# Side-chain replacements in a minibinder against the phosphatase SixA

The site on phosphohistidine phosphatase SixA from Oceanospirillales posed a mixed chemical problem. Several arginines lay among acidic residues, while prolines, a tyrosine and small aliphatic residues offered nonpolar surface nearby. A binder had to accommodate both signs of charge as well as the shape of that surface.

Target sequence: MIELYLLRHGEAEPRATHDSQRRLTPHGQAEVLAAAEHLPAQLDVLLHSPYLRTHESALQVLKQRSASTVQVADWLTPEAPVDMALEQLSQYSGSVLLVTHNPLVSYLAARLSGQSVNQTSFGTGSLAHLQGDDVLPANLSFAWL

Starting sequence of the 63-residue minibinder: MKFTELDREFFEAFLARYGHIPPEDLTGDELEEYRFFVGRAGDEEDPIMRRARERFEEYERNR

Backbone model:
Amino acid sequence: MIELYLLRHGEAEPRATHDSQRRLTPHGQAEVLAAAEHLPAQLDVLLHSPYLRTHESALQVLKQRSASTVQVADWLTPEAPVDMALEQLSQYSGSVLLVTHNPLVSYLAARLSGQSVNQTSFGTGSLAHLQGDDVLPANLSFAWL
Amino acid sequence: MKFTELDREFFEAFLARYGHIPPEDLTGDELEEYRFFVGRAGDEEDPIMRRARERFEEYERNR
């Protein structure tokens, strides 16, 4: 049984010295704080990509919610192959939050739920809940939170 | 990295929503997606995607 939460990072500044170092805007921080109200009070695992905007989004979540484990996951980068991310994710159970990027977050939602592109496209700060027995294609329910 | 069927479907959806907006009017996060899809599509023969790449590359040269 997995309770999977997918969060696309909040709105980020348009530029930085390196793209991985773009910070959240004040609006992006607010987006994530609002989304976090829909998460359970306690998560088993929070995983975020190594990019600053996902790390900062995770920190906004943690202002309101807790997680037993918080880790950086290299398989959550924007260009990470969706099938690799599915393989890594299959190792987890319980309540899991992934803080990641488009297009990967949208691809994960589409593959796991079997929903269409139009039903699984994430904006910044969008949060979705997927649940089911196993991390398998078209096997999890899907709801926007 | 290969241009997958998912890449194509999501790029088409992206262009349906944002393709009529000049790149200079997009947000940084919309430009990030645009850059991802253009890079993944590469020399894709699809005329709409090729035109999108050309517009984005011109924007990048002139900003």

All structures and binding changes described here were computed, not measured. Each variant was built from and compared with the baseline, meaning the best design up to that point.

## R55A

With R55A, in binder helix 3, predicted affinity was higher. Neither arginine nor alanine made a persistent contact with the target, so the contacts did not explain the gain. The replacement was carried forward.

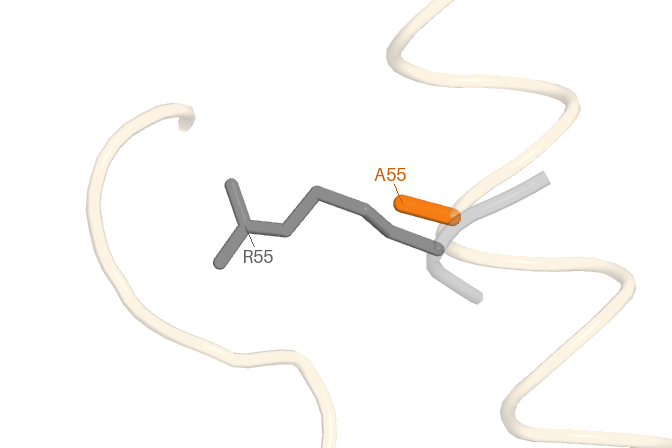
The binder's R55A replacement, with the old side chain in gray and the new in orange; target residues, blue in close-ups, are too distant to appear here. The close-ups each come from a single predicted structure, whose polar contacts are dashed; some don't hold up in repeat predictions, and the text doesn't count them.

## E33Q

E33Q, in helix 2, was expected to hurt binding and was not kept. The glutamate had formed a salt bridge with target R8 while hydrogen bonding to and resting against target N102. Glutamine, similar in size but neutral, preserved the N102 interactions and lost the bridge. Binder F10 also left target A110. The result suggested that R8 favored a negatively charged partner.

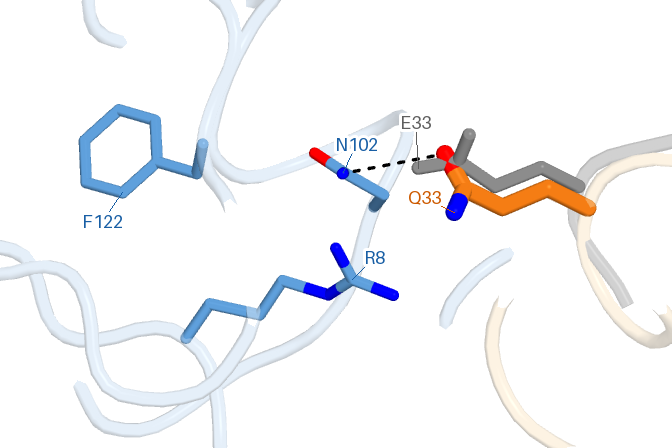
E33Q in the binder, with target R8, N102 and F122.

## E32H

The helix 2 replacement E32H raised predicted affinity and entered the baseline. The glutamate had bridged to target R22 and R53, but lay close to the like charge of target D19. Histidine instead sat against D19 and hydrogen bonded to it.

Neighboring contacts reorganized. Binder D29 gained salt bridges with target R8 and R53 while leaving target A12 and T124, and binder E33 gave up its bridge to R8. Binder G28 formed a main-chain hydrogen bond with target P14. The gain may have come from this whole arrangement, which eased repulsion while still supplying the arginines with a carboxylate.

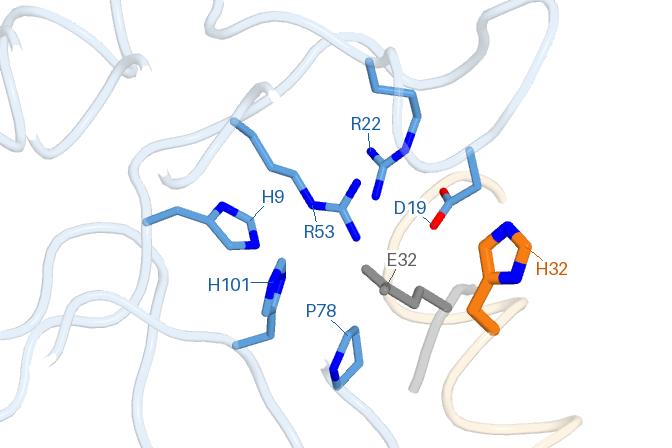
E32H in the binder, among target H9, D19, R22, R53, P78 and H101.

## F36L

Predicted affinity was far lower with F36L in helix 2, and the baseline stood. The phenylalanine had lain across target E79, P103 and Y107, whereas leucine reached only E79, and the binder shifted on the target. Binder F10 moved from target A110 to N102 and P103, and binder D7 gained a backbone hydrogen bond with target Y107. Meanwhile, binder G28 and D29 lost their links to target P14 and R8, respectively. In this background, the smaller side chain apparently failed to hold the binder in position.

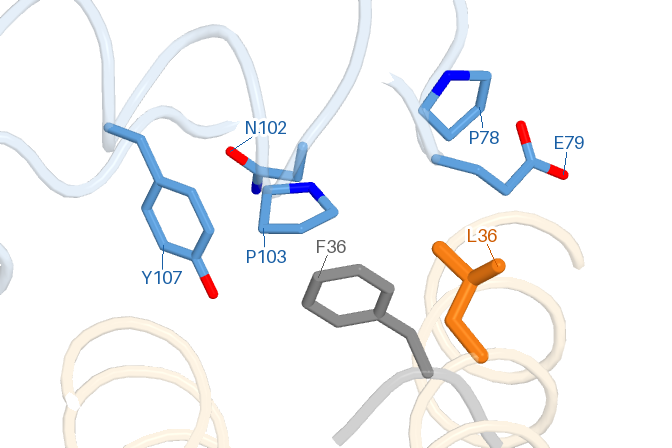
F36L in the binder, with target P78, E79, N102, P103 and Y107.

## T27E and H32E

Combining T27E, in the loop before helix 2, with the reversion H32E was predicted to be very harmful. Binder E27 retained threonine's contact with target P14 and added a salt bridge to target R15. Binder E32 traded the hydrogen bond with target D19 for a like-charge approach, bridged again to target R22 and R53, and met target P78. Binder F37 lost contact with target Y107. Added salt bridges thus did not ensure a gain, although neither replacement could be blamed alone. The pair was discarded.

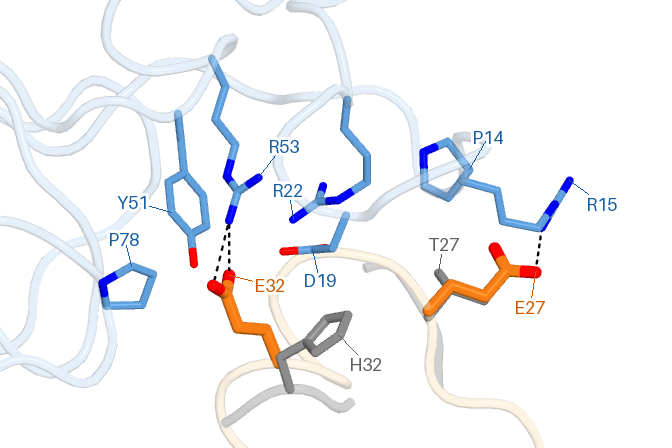
H32E and T27E in the binder, with target residues including P14, R15, D19, R22 and R53.

## M1H, F36M and F37Q

M1H at the amino terminus, together with F36M and F37Q in helix 2, was expected to hurt binding greatly and was rejected. Binder M1 had no lasting target contact in the baseline, but F36 had covered target E79, P103 and Y107, and F37 had also leaned on Y107. The variant could not be placed reliably on the target, leaving its contacts unknown. Removal of adjacent aromatic rings was a plausible cause.

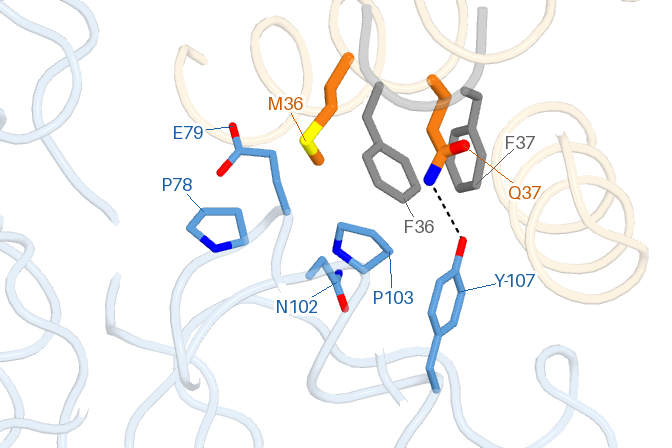
F36M and F37Q in the binder, with target P78, E79, N102, P103 and Y107.

## F14L

F14L, in helix 1, sharply lowered predicted affinity, so the phenylalanine stayed. It had made no consistent contact with the target, yet the leucine variant had no dependable binding arrangement. Direct contacts offered no explanation; the ring may have supported the binder's own fold.

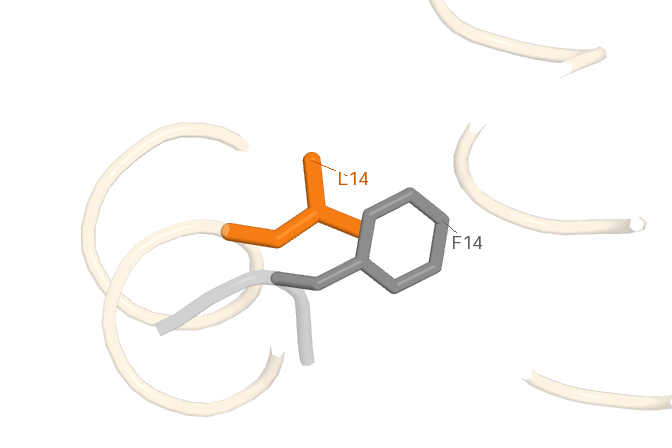
F14L in the binder, with no target residue near enough to be drawn.

## F10V, E30W and F37I

A variant joining F10V in helix 1 with E30W and F37I in helix 2 had far lower predicted affinity and was dropped. Binder F10 had nestled among target S106, Y107, A110 and V117, with F37 also against Y107, while binder E30 had only grazed target R8. The variant's position on the target was uncertain. Smaller, branched side chains may have covered the nonpolar patch poorly, but their effect could not be separated from that of the bulky tryptophan.

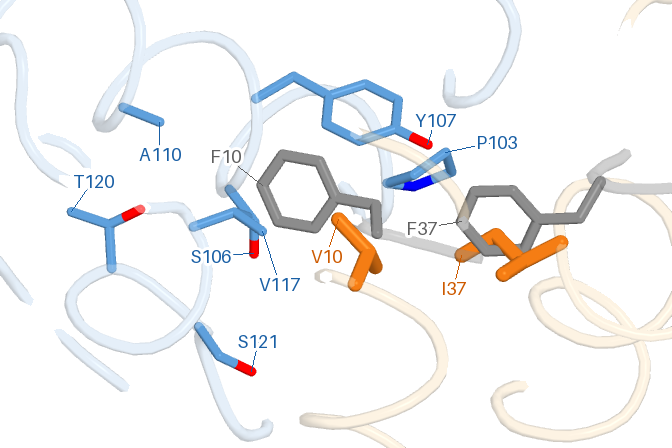
F10V and F37I in the binder, with target residues including P103, S106, Y107, A110 and V117.

## L6I

L6I, in helix 1, was predicted to be strongly harmful. Leucine had rested against target Y107 and R111, whereas isoleucine only brushed target A110 and V117. A new hydrogen bond from binder H32 to target E79 did not compensate. Because isoleucine has the same composition but branches closer to the backbone, shape probably mattered here beyond hydrophobicity. The baseline kept L6.

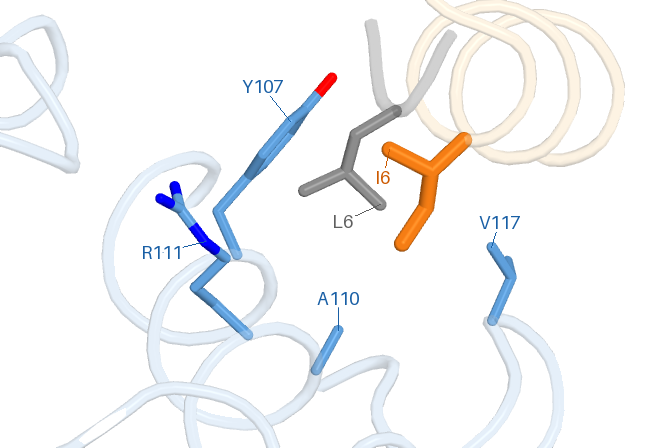
L6I in the binder, with target Y107, A110, R111 and V117.

## F3M and T27E

The loop replacements F3M and T27E were together expected to help binding, and both were adopted. Neither side chain at binder position 3 engaged the target steadily. Binder E27 again kept the contact with target P14 and added a salt bridge to target R15. That charge pair was the visible candidate for the gain, though a contribution from M3 could not be excluded. The result also pointed toward H32E as the likelier liability in its earlier pairing with T27E.

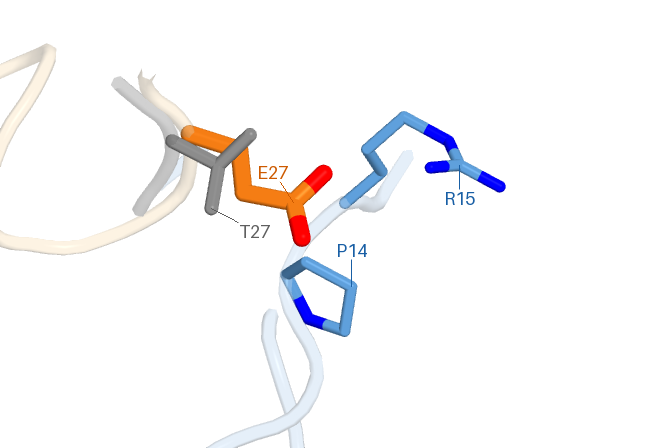
T27E in the binder, beside target P14 and R15.

## F37N, I48R and M49I

Predicted affinity fell steeply when F37N in helix 2 was combined with I48R and M49I in helix 3, and none was retained. Binder F37 had contacted target P103 in this baseline, while I48 and M49 had no regular target partners. No trustworthy arrangement of the complex emerged. Loss of the ring, disturbed packing within the binder, or both could have been responsible.

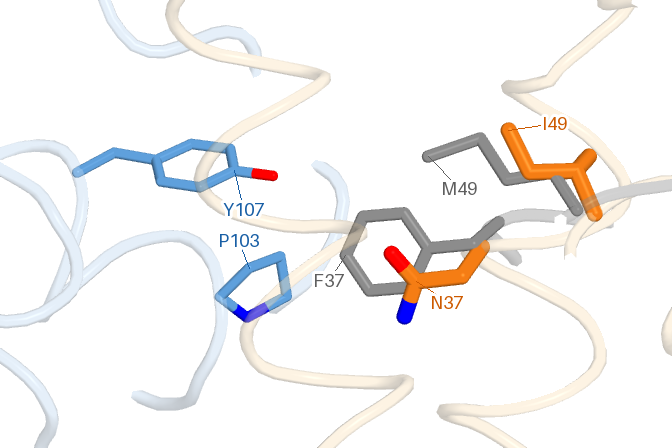
F37N and M49I in the binder, with the variant laid onto the earlier design's pose near target P103 and Y107.

## D7K, E27A and F37Q

D7K in helix 1, E27A in the loop and F37Q in helix 2 were jointly predicted to be very harmful. Binder D7 had hydrogen bonded to target Y107, E27 had engaged target P14 and R15, and F37 had rested on target P103. The variant's placement was too uncertain to assign new contacts. Each replacement altered an interacting side chain, so the loss could not be traced to any one of them. The baseline was unchanged.

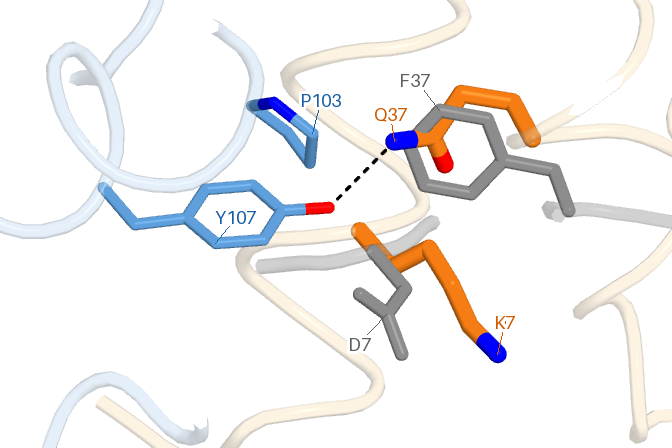
F37Q and D7K in the binder, with target P103 and Y107.

## H32Y, F36L and F37H

The helix 2 replacements H32Y, F36L and F37H left predicted affinity about the same and were not adopted. Binder Y32 exchanged histidine's contacts with target D19 for packing against target P78 and a hydrogen bond to target E79. Binder L36 reached target E79 and P103, where F36 in this baseline had reached only E79. Binder H37 preserved the P103 contact and added a hydrogen bond to target Y107.

Elsewhere, binder L6 met target V117, and binder E9 and R40 hydrogen bonded to the backbones of target V117 and E79, respectively. The cost of F36L therefore appeared to depend on the surrounding sequence.

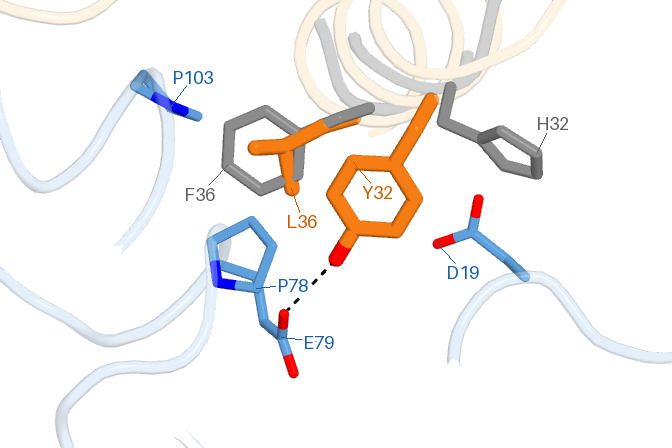
F36L and H32Y in the binder, with target D19, P78, E79 and P103.

## H32E, F36L and I48E

With H32E and F36L in helix 2 and I48E in helix 3, predicted affinity was higher, and the variant became the baseline. Binder E32 lay against target D19 despite their like charges, this time without bridging to the arginines. Binder L36 touched target E79 and P103, while position 48 had no stable target contact before or after. Binder L6 and E9 again gained contacts with target V117, as did R40 with the backbone of target E79, and binder F10 lost target S106.

H32E and F36L had each featured in large predicted losses. Their acceptance here may have reflected the different background or an indirect effect of E48, but no variant isolated the cause.

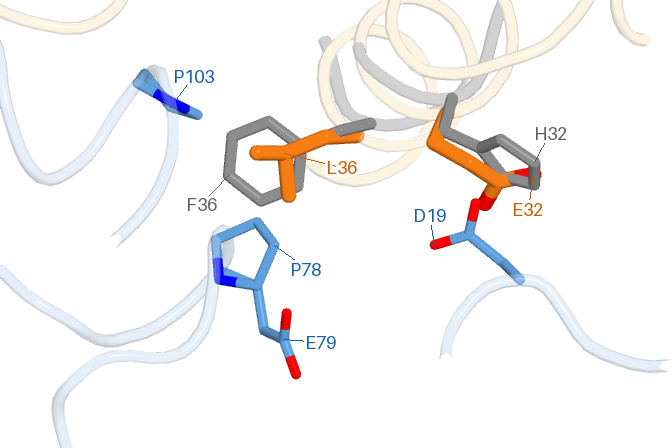
F36L and H32E in the binder, with target D19, P78, E79 and P103.

## D25E

D25E, in the loop before helix 2, was predicted to be harmless but brought no clear benefit. Neither acid held a contact with the target, consistent with a position indifferent to a little extra length. The baseline retained D25.

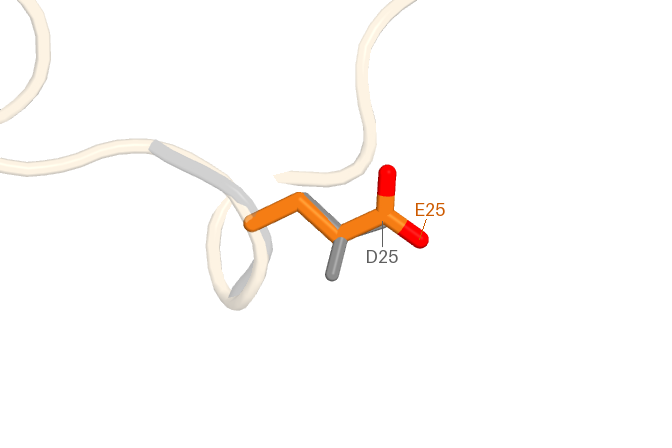
D25E in the binder, with no target residue within drawing distance.

## A13L and Y18V

Predicted affinity was essentially unchanged by A13L and Y18V in helix 1. Binder A13 had only skimmed target N118, whereas leucine settled against both V117 and N118. Binder L6 lost its own contact with target V117, and position 18 had no steady target partner in either form. The new packing may simply have displaced the old. Neither replacement was carried forward.

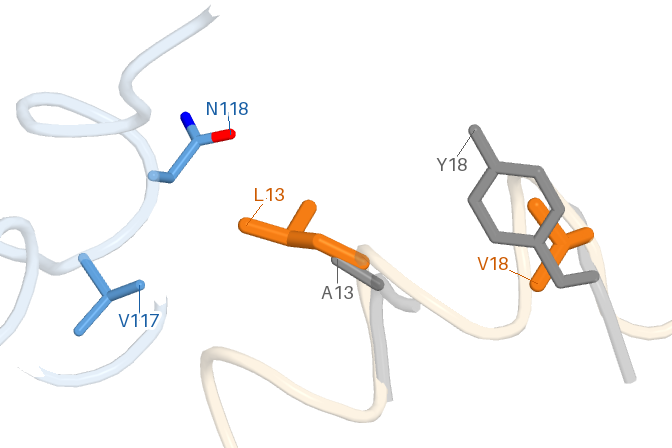
A13L and Y18V in the binder, with target V117 and N118.

## R17E, E30D and R40K

R17E in helix 1, with E30D and R40K in helix 2, was expected to hurt binding severely and was set aside. Of these binder positions, only R40 had held a target contact, a hydrogen bond to the backbone of E79 that lysine did not reproduce.

Binder E27 and G28 also lost their contacts with target P14, E27 approached the like charge of target E11, and binder L6 left target V117. New contacts from binder F10 to target S106 and from D29 to the backbone of target A12 did not compensate. Arginine's guanidinium group may have helped seat helix 2, though the other replacements could have contributed to the loss.

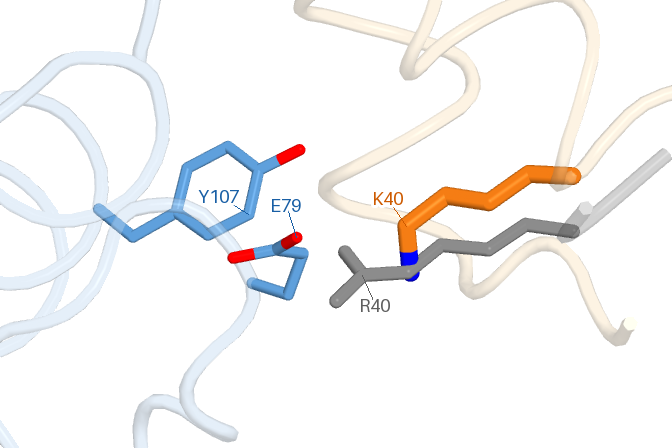
R40K in the binder, with target E79 and Y107.

## The resulting design

The best design was the baseline established by H32E, F36L and I48E. It differed from the start by F3M, T27E, F36L, I48E and R55A, since position 32 had returned to glutamate. Its predicted affinity was far higher than that of the starting design, and its interface was modelled with confidence.

Final sequence: MKMTELDREFFEAFLARYGHIPPEDLEGDELEEYRLFVGRAGDEEDPEMRRAREAFEEYERNR

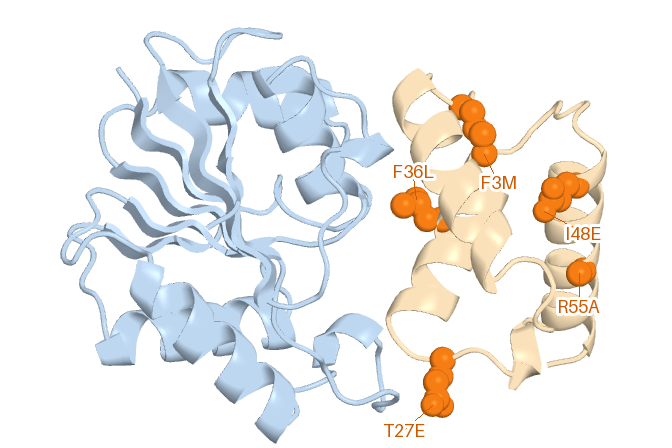
The whole final complex, with the target in pale blue, the binder in pale orange and side chains that differ from the start as orange spheres.

## What the predictions favored at this site

On the nonpolar surface, the predictions favored leucine at binder position 6 and phenylalanine at 10, both against target Y107 and V117, flanked by hydrogen bonds from binder D7 and E9. In the charged region, they favored carboxylates at binder position 29, facing target R8, R22 and R53, and probably at 27, facing target R15. Between these acids, binder G28 bonded to the backbone of target P14.

Along helix 2, the best design placed a hydrophobic residue at 36 against target E79 and P103, and arginine at 40 against the E79 backbone. The choices of phenylalanine or leucine at 36, and histidine or glutamate at 32, depended on the rest of the sequence.

The predictions argued against isoleucine at binder position 6, leucine in place of binder F14, and leaving target R8 without an acidic partner. They also suggested keeping a ring at binder position 37: histidine was tolerated, whereas glutamine, asparagine and isoleucine appeared only in variants with far lower predicted affinity, although always alongside other replacements.